# Shaping a nanobody against the fluorescence recovery protein

A phenylalanine projects from a helix of the bacterial fluorescence recovery protein, offering an aromatic ring to a binding partner. That protein is our target, and the binder is a nanobody. All structures and binding outcomes here are computed predictions, not assay measurements.

Target sequence: MNEVEWSDTEKEIAKEAFNKAYVREVNNLIKEVRELANSISELNHLWQLHDFLSARRHEIDGKYDYRDSVLIFVFARLVNEGLLDIKELEGLNKDKLIKIAALARMQNFT

Starting nanobody: QVQLVETGGGLVQPGGSLRLSCTASGFSVSEATMYWVRQAPGKGLEWLSGISKGGSSTSYARSVKGRFTISRDNAKNTLYLQMNSLQPDDTAVYFCVKEDVSDNGDEVTFYWGQGTQVTVSS

Backbone model:
Amino acid sequence: MNEVEWSDTEKEIAKEAFNKAYVREVNNLIKEVRELANSISELNHLWQLHDFLSARRHEIDGKYDYRDSVLIFVFARLVNEGLLDIKELEGLNKDKLIKIAALARMQNFT
Amino acid sequence: QVQLVETGGGLVQPGGSLRLSCTASGFSVSEATMYWVRQAPGKGLEWLSGISKGGSSTSYARSVKGRFTISRDNAKNTLYLQMNSLQPDDTAVYFCVKEDVSDNGDEVTFYWGQGTQVTVSS
Repeated sequence: MNEVEWSDTEKEIAKEAFNKAYVREVNNLIKEVRELANSISELNHLWQLHDFLSARRHEIDGKYDYRDSVLIFVFARLVNEGLLDIKELEGLNKDKLIKIAALARMQNFT
Repeated sequence: QVQLVETGGGLVQPGGSLRLSCTASGFSVSEATMYWVRQAPGKGLEWLSGISKGGSSTSYARSVKGRFTISRDNAKNTLYLQMNSLQPDDTAVYFCVKEDVSDNGDEVTFYWGQGTQVTVSS
């Protein structure tokens, strides 16, 4: 039962990193939407854009989960996807950083 | 030798249920932190749920909370994932994972099962 306790200092670091990753995610999505929109030439391309946005909204709603009990897994996914650099989490306790890094590598090796 | 064997996957219609089993050998499931993860076609791994050693703490990804339940049976040395209200987006290979933390906490190693396929399709 060890572990998922976050000090006030750690919560501040986590909140800033979480928000930075979210802004990057949104900016990437906006770029993707502009690219898809520029290539629309038929009605079915519009429905493809609708389906894309629906799927991305569902994914983002599930990914950005700010609960203390799951934040390690959220950060591991964000590091794995390149939306967050592990160095942006410096100041977290060593045990959290090691676990985040290991989980991020696990998602790449399988 | 740590071994994990997942069973219980299959084809199910949207809204259906499945119960996945992970039979462990080489360690006691009560003494390890364990997870369920999945990998959908063409995507990376997604963590779904975890259970602490001793079983006092469970956690769920937002995408499955309220629909999936992690549990274990220490006498059978088996971890379970009850999956309800399945949707096509739940189609994936599901893996059971054991976390192993080194004595000094400096390394984390993961042991995997072979996975079991779950397909949700009408």

Numbering runs sequentially along each chain and follows no antibody scheme. Initially, binder Tyr35 and Trp47 rest against that phenylalanine, target Phe73. In the binder's CDR3 loop, Val108 and Phe110 meet the target helix carrying Ala102, while Glu99 pairs with target Lys99. Binder Arg62, in the framework, forms a salt bridge with target Asp65. Each step mutates the best design so far.

## Step 1: p.Ala32Ser

After p.Ala32Ser, the binder is predicted to bind about as before. Neither side chain at this CDR1 position keeps a steady contact with the target, and the starting design is retained.

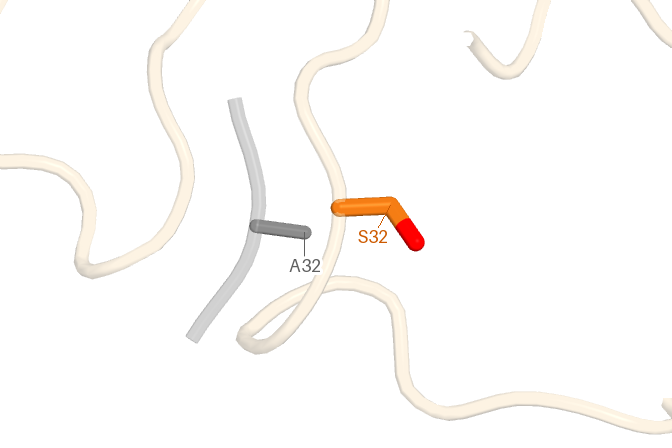
The site of p.Ala32Ser, with the old side chain gray and the new one orange; target residues, blue in other close-ups, are too distant to appear. These views use one predicted model apiece and draw its polar contacts as dashes; some don't hold up in repeat predictions, and the text doesn't count them.

## Step 2: p.Glu99Trp/p.Asp106Phe/p.Phe110Ala

When p.Glu99Trp/p.Asp106Phe/p.Phe110Ala is introduced, the predicted complex is far weaker, with no reliable binding geometry. CDR3 loses two acids, including the partner of target Lys99, and the ring covering target Ala102, Leu103 and Met106. These losses cannot be weighed separately.

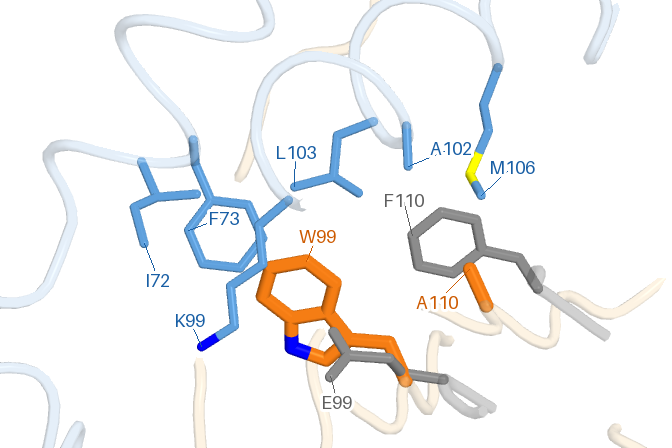
Mutations p.Glu99Trp/p.Phe110Ala beside target Phe73, Lys99, Leu103 and Met106.

## Step 3: p.Ser30Arg/p.Ser59Val

The pair p.Ser30Arg/p.Ser59Val is worth a look, because it improves predicted binding. Binder position 30 makes no lasting contact either way. In CDR2, Val59 grazes target Phe73 as well as Ser69 and Val70, so a nonpolar side chain may suit this patch. Both mutations are carried forward.

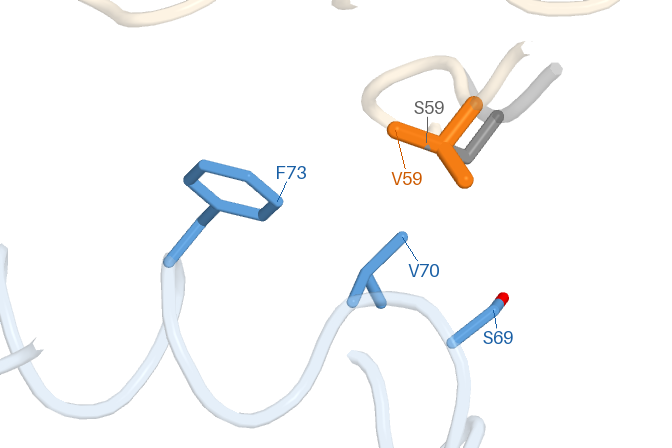
Mutation p.Ser59Val beside target Ser69, Val70 and Phe73.

## Step 4: p.Ser56Met/p.Asp106Tyr

Here p.Ser56Met/p.Asp106Tyr lowers predicted binding. In the best design so far, binder Asp106 forms a salt bridge with target Lys94; tyrosine trades this for packing against target Ile98. That may be a poor exchange, although binder position 56 also loses a faint contact with target Met1.

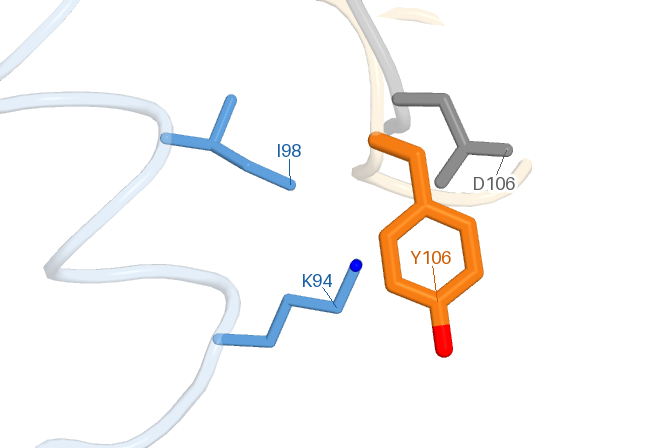
Mutation p.Asp106Tyr with target Lys94 and Ile98.

## Step 5: p.Ser52Arg/p.Lys53Gln

After p.Ser52Arg/p.Lys53Gln, the binder is expected to bind far more loosely and cannot be placed with confidence. Neither original CDR2 residue has a steady target contact, so lost contacts do not explain the result.

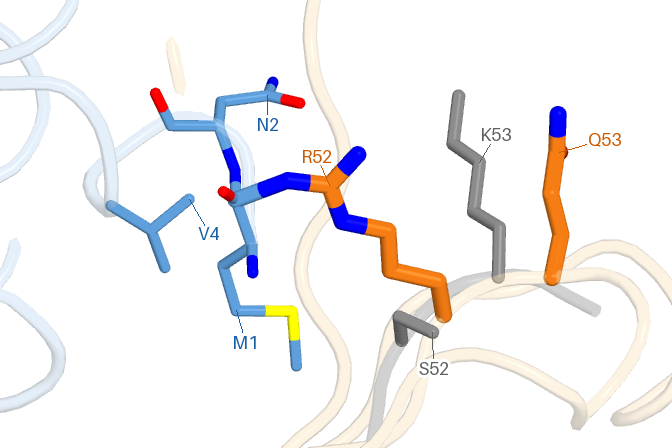
Mutations p.Ser52Arg/p.Lys53Gln near target Met1, Asn2 and Val4.

## Step 6: p.Phe110Ile

When p.Phe110Ile is introduced, the modelled complex is far weaker and its arrangement uncertain. Isoleucine is still hydrophobic, but its shorter, branched side chain probably cannot span target Ala102, Leu103 and Met106 as the flat ring does.

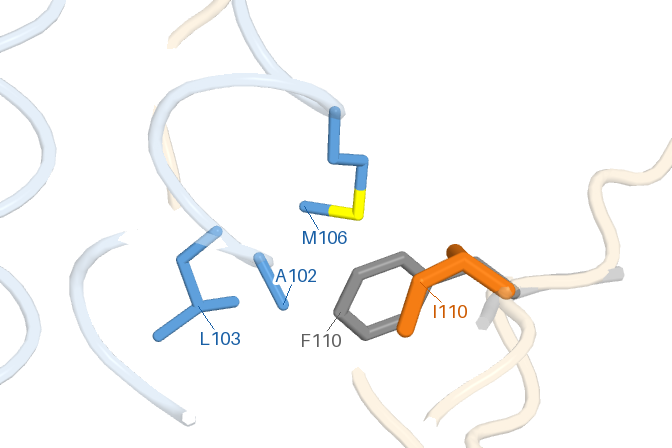
Mutation p.Phe110Ile, overlaid on the earlier pose, with target Ala102, Leu103 and Met106.

## Step 7: p.Gly105Trp/p.Asp106Ser

The pair p.Gly105Trp/p.Asp106Ser deserves attention, because it impairs predicted binding. Binder Trp105 gains packing against target Asp95, but Ser106 gives up the salt bridge to target Lys94. The added packing may not repay the loss of that charge pair or of glycine's flexibility.

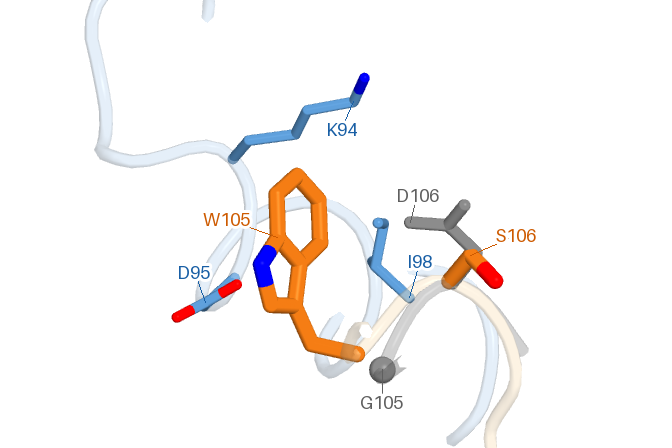
Mutations p.Gly105Trp/p.Asp106Ser with target Lys94, Asp95 and Ile98.

## Step 8: p.Val108Ile

Here p.Val108Ile raises predicted binding and is carried forward. Valine rests on target Ala102, whereas isoleucine, one carbon larger, also reaches target Ile98 and Lys99. The gain belongs to this mutation alone and probably reflects fuller packing along the helix.

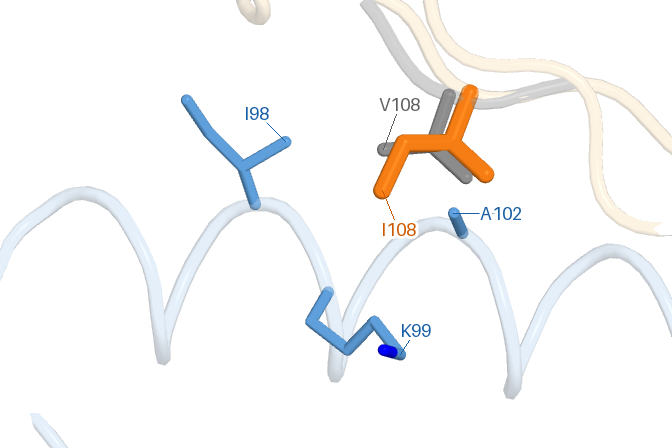
Mutation p.Val108Ile with target Ile98, Lys99 and Ala102.

## Step 9: p.Ser52Tyr/p.Ser56Asp/p.Ser57Arg

After p.Ser52Tyr/p.Ser56Asp/p.Ser57Arg, the binder is predicted to bind more tightly. In CDR2, Tyr52 lies against target Glu3, where serine only brushed target Met1; Arg57 grazes target Val4, and Asp56 has no steady partner. Binder Arg62 also gains packing against target Gly62 and a hydrogen bond to the backbone of target Tyr64. All three mutations are kept, their individual contributions unresolved.

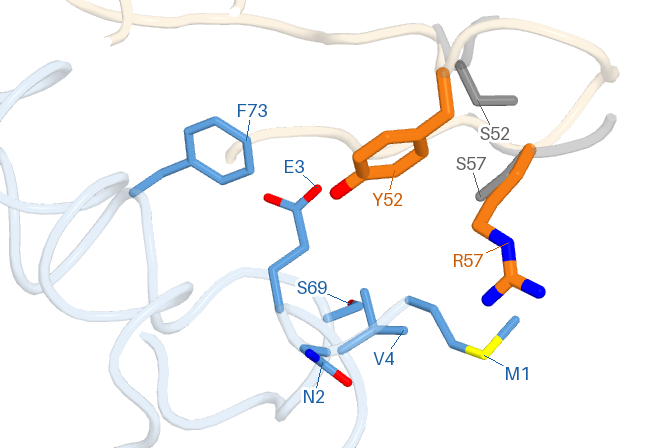
Mutations p.Ser52Tyr/p.Ser57Arg near target Met1, Asn2, Glu3 and Val4.

## Step 10: p.Phe110Met

When p.Phe110Met is introduced, the predicted complex is weaker. The residue leaves target Ala102, Leu103 and Met106 for Asp95 and Lys99, making a backbone hydrogen bond with that aspartate. The binder shifts, and its Leu45, Tyr52 and Val59 lose contacts, suggesting that phenylalanine helps fix the overall orientation.

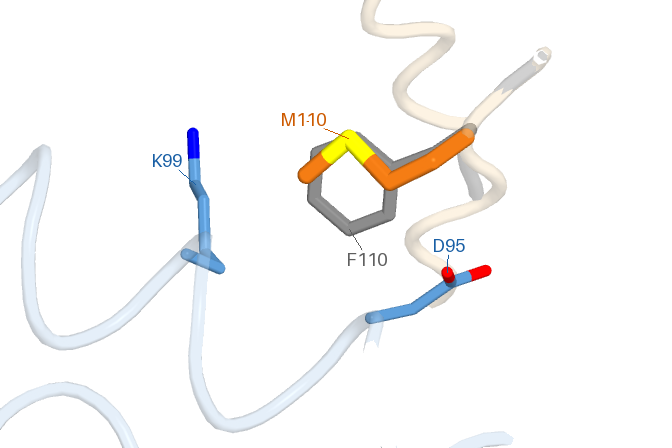
Mutation p.Phe110Met with target Asp95 and Lys99, the old binder overlaid on the new pose.

## Step 11: p.Asp106Glu/p.Ile108Val

The conservative pair p.Asp106Glu/p.Ile108Val is instructive, because it greatly impairs predicted binding. Binder Glu106 keeps the charge but loses the salt bridge to target Lys94, and Val108 retains only target Ile98 as the binder shifts. Side-chain length appears to matter at one or both positions.

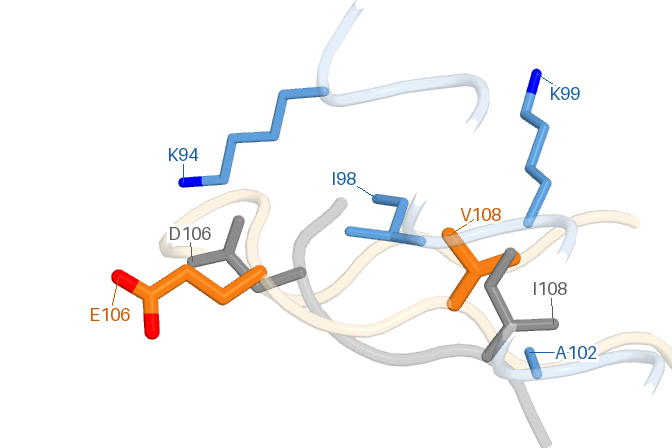
Mutations p.Asp106Glu/p.Ile108Val with target Lys94, Ile98, Lys99 and Ala102.

## Step 12: p.Ile108Met

Here p.Ile108Met sharply lowers predicted binding. Methionine keeps target Lys99 and Ala102 but misses Ile98, while binder Tyr35 and Glu99 lose packing against target Leu103 and Lys99, respectively. A flexible, unbranched chain may support its neighbours less well than isoleucine.

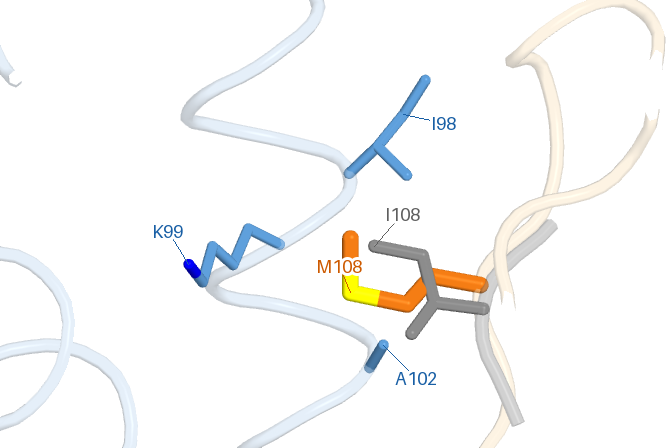
Mutation p.Ile108Met beside target Ile98, Lys99 and Ala102.

## Step 13: p.Tyr52His/p.Asp106Asn

After p.Tyr52His/p.Asp106Asn, the binder is expected to bind far more loosely. Its neutral Asn106 cannot form the salt bridge to target Lys94, and its His52 meets target Met106 instead of Glu3. The binder has moved, also separating its Val59 from target Phe73; either mutation could be responsible.

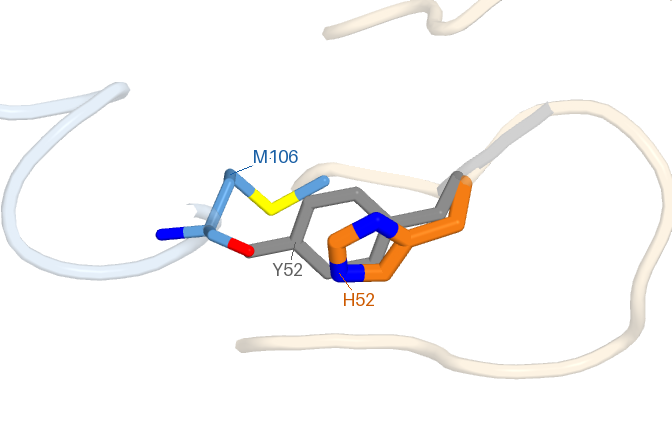
Mutation p.Tyr52His with target Met106, the old binder overlaid on the new pose.

## Step 14: p.Tyr52Ser/p.Val59Ser/p.Asp106Glu

When p.Tyr52Ser/p.Val59Ser/p.Asp106Glu is introduced, the modelled complex is weaker. The restored serines give up packing against target Glu3, Val70 and Phe73, and glutamate again fails to bridge to target Lys94. Binder Trp47 and Arg57 pick up target Val70 and Glu3, respectively, apparently without compensating fully.

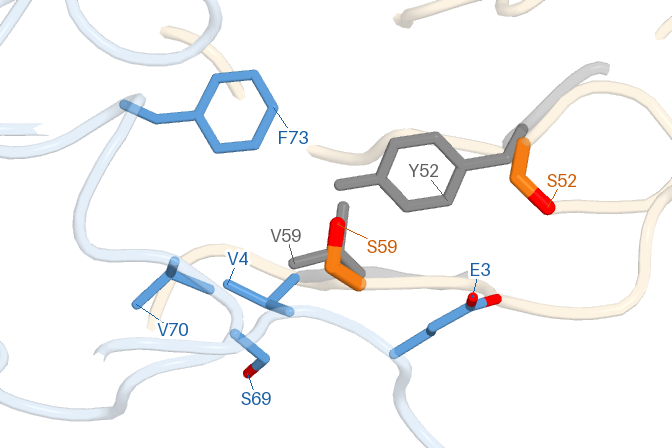
Mutations p.Tyr52Ser/p.Val59Ser with target Glu3, Val70 and Phe73.

## Step 15: p.Tyr52Arg/p.Ile108Asp/p.Phe110Lys

The set p.Tyr52Arg/p.Ile108Asp/p.Phe110Lys merits a look, because it severely impairs predicted binding, leaving no dependable model of the complex. Three packing residues become charged. Burying charge against the nonpolar surface around target Ala102 is probably costly, since charged groups must shed their water.

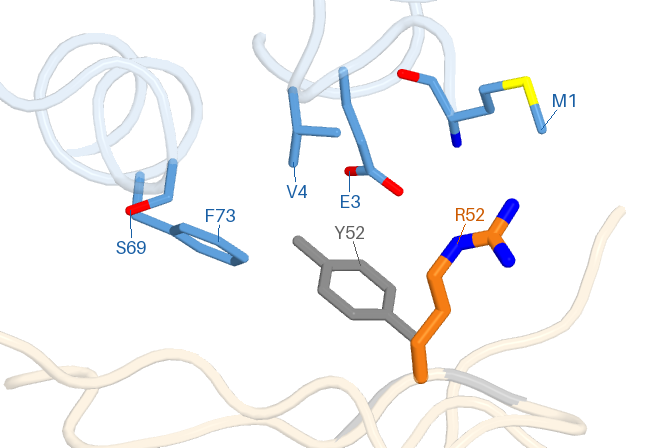
Mutation p.Tyr52Arg, overlaid on the earlier pose, near target Glu3, Val4 and Phe73.

## Step 16: p.Ile108Phe

Here p.Ile108Phe greatly lowers predicted binding. The ring meets target Asp95 and Lys99 but leaves Ile98 and Ala102, and binder Tyr35, Tyr52 and Val59 all lose packing. Phenylalanine seems too bulky for the space isoleucine fills.

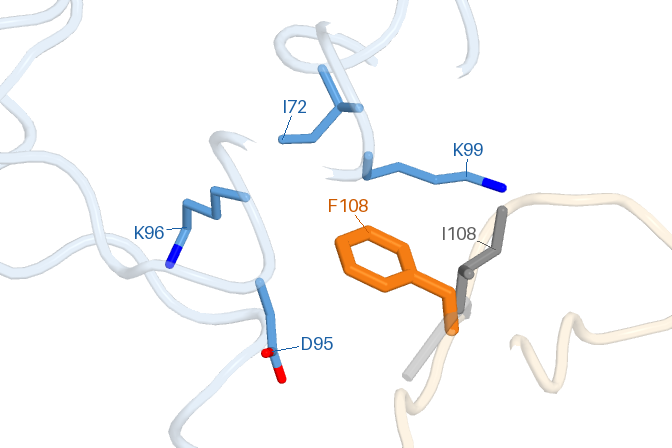
Mutation p.Ile108Phe with target Asp95 and Lys99, the old binder overlaid on the new pose.

## Step 17: p.Val97Thr/p.Gly105Pro/p.Phe110Tyr

After p.Val97Thr/p.Gly105Pro/p.Phe110Tyr, the binder is predicted to bind far more loosely, with no trustworthy placement. Threonine and tyrosine add hydroxyl groups at positions that faced nonpolar target Met106, while proline restricts the CDR3 backbone. Any of these could contribute.

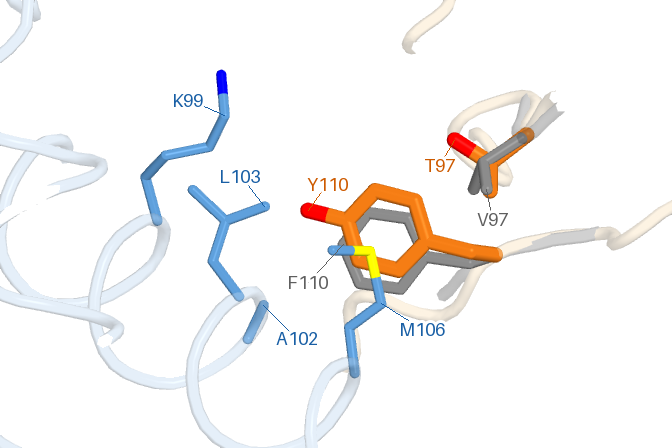
Mutations p.Val97Thr/p.Phe110Tyr, overlaid on the earlier pose, with target Ala102, Leu103 and Met106.

## Step 18: p.Val97Ile/p.Ile108Glu

When p.Val97Ile/p.Ile108Glu is introduced, the computed complex is far weaker. Binder Ile97 makes firmer contact with target Met106, but Glu108 loses target Ile98 and Ala102 and lies against target Lys99 without a salt bridge. Lost nonpolar packing is a plausible cause, though neither mutation is tested alone.

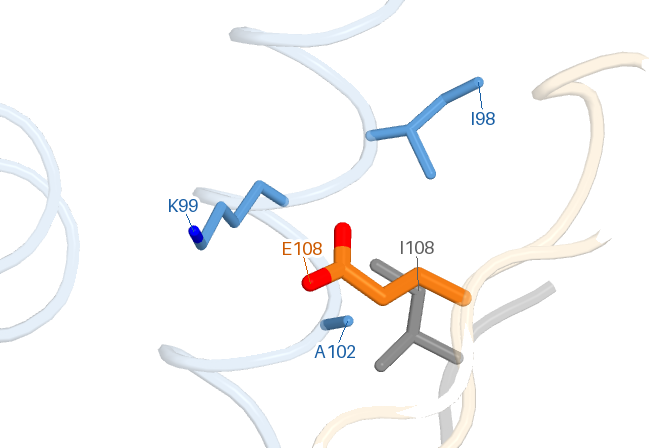
Mutation p.Ile108Glu with target Ile98, Lys99 and Ala102.

## Step 19: p.Val59Gln/p.Glu99Gly

The pair p.Val59Gln/p.Glu99Gly is worth examining, because it greatly impairs predicted binding and yields no convincing complex. Glutamine puts a polar amide where valine met target Val70 and Phe73, and glycine removes the salt bridge to target Lys99. Both changes may count.

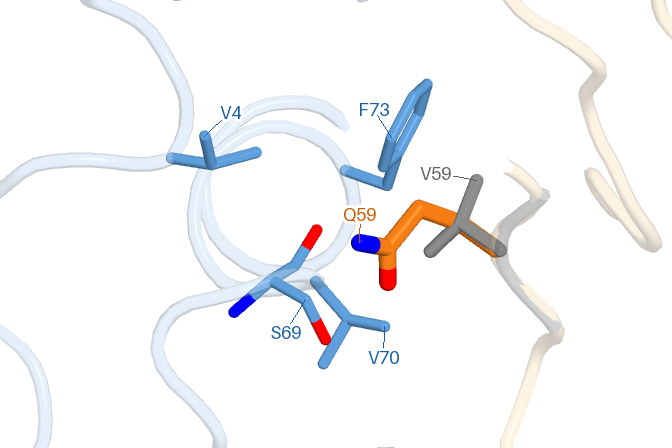
Mutation p.Val59Gln, overlaid on the earlier pose, with target Ser69, Val70 and Phe73.

## The resulting design and the target's preferences

The best design overall comes from step 9 and is predicted to bind far better than the start, with a confidently modelled interface. It carries p.Ser30Arg/p.Ser52Tyr/p.Ser56Asp/p.Ser57Arg/p.Ser59Val/p.Val108Ile.

Final nanobody: QVQLVETGGGLVQPGGSLRLSCTASGFSVREATMYWVRQAPGKGLEWLSGIYKGGDRTVYARSVKGRFTISRDNAKNTLYLQMNSLQPDDTAVYFCVKEDVSDNGDEITFYWGQGTQVTVSS

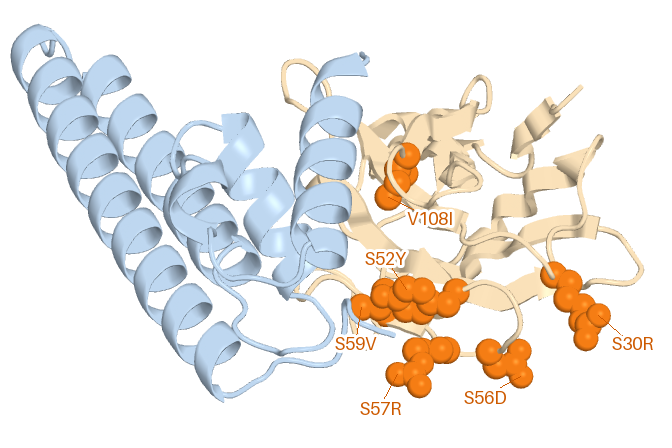
The whole final complex, with the target pale blue, the binder pale orange and side chains that differ from the start as orange spheres.

The predictions favor closely fitted hydrophobic side chains along the target helix from Ile98 to Met106: isoleucine at binder position 108 and phenylalanine at 110. These preferences are the best supported, because single mutations isolate them.

Combined mutations suggest keeping binder Glu99 opposite target Lys99, and the shorter acid, Asp106, opposite target Lys94. They also favor a small nonpolar residue at binder position 59, against target Val70 and Phe73, and tyrosine at binder position 52, against target Glu3. Binder Tyr35, Trp47, Arg62 and Trp112 supply further modelled contacts but are never varied.

The changes to avoid, on these predictions, are charge at binder positions 108 and 110, hydrophobic replacements of a different shape there, and any trade of the CDR3 salt bridges for extra bulk.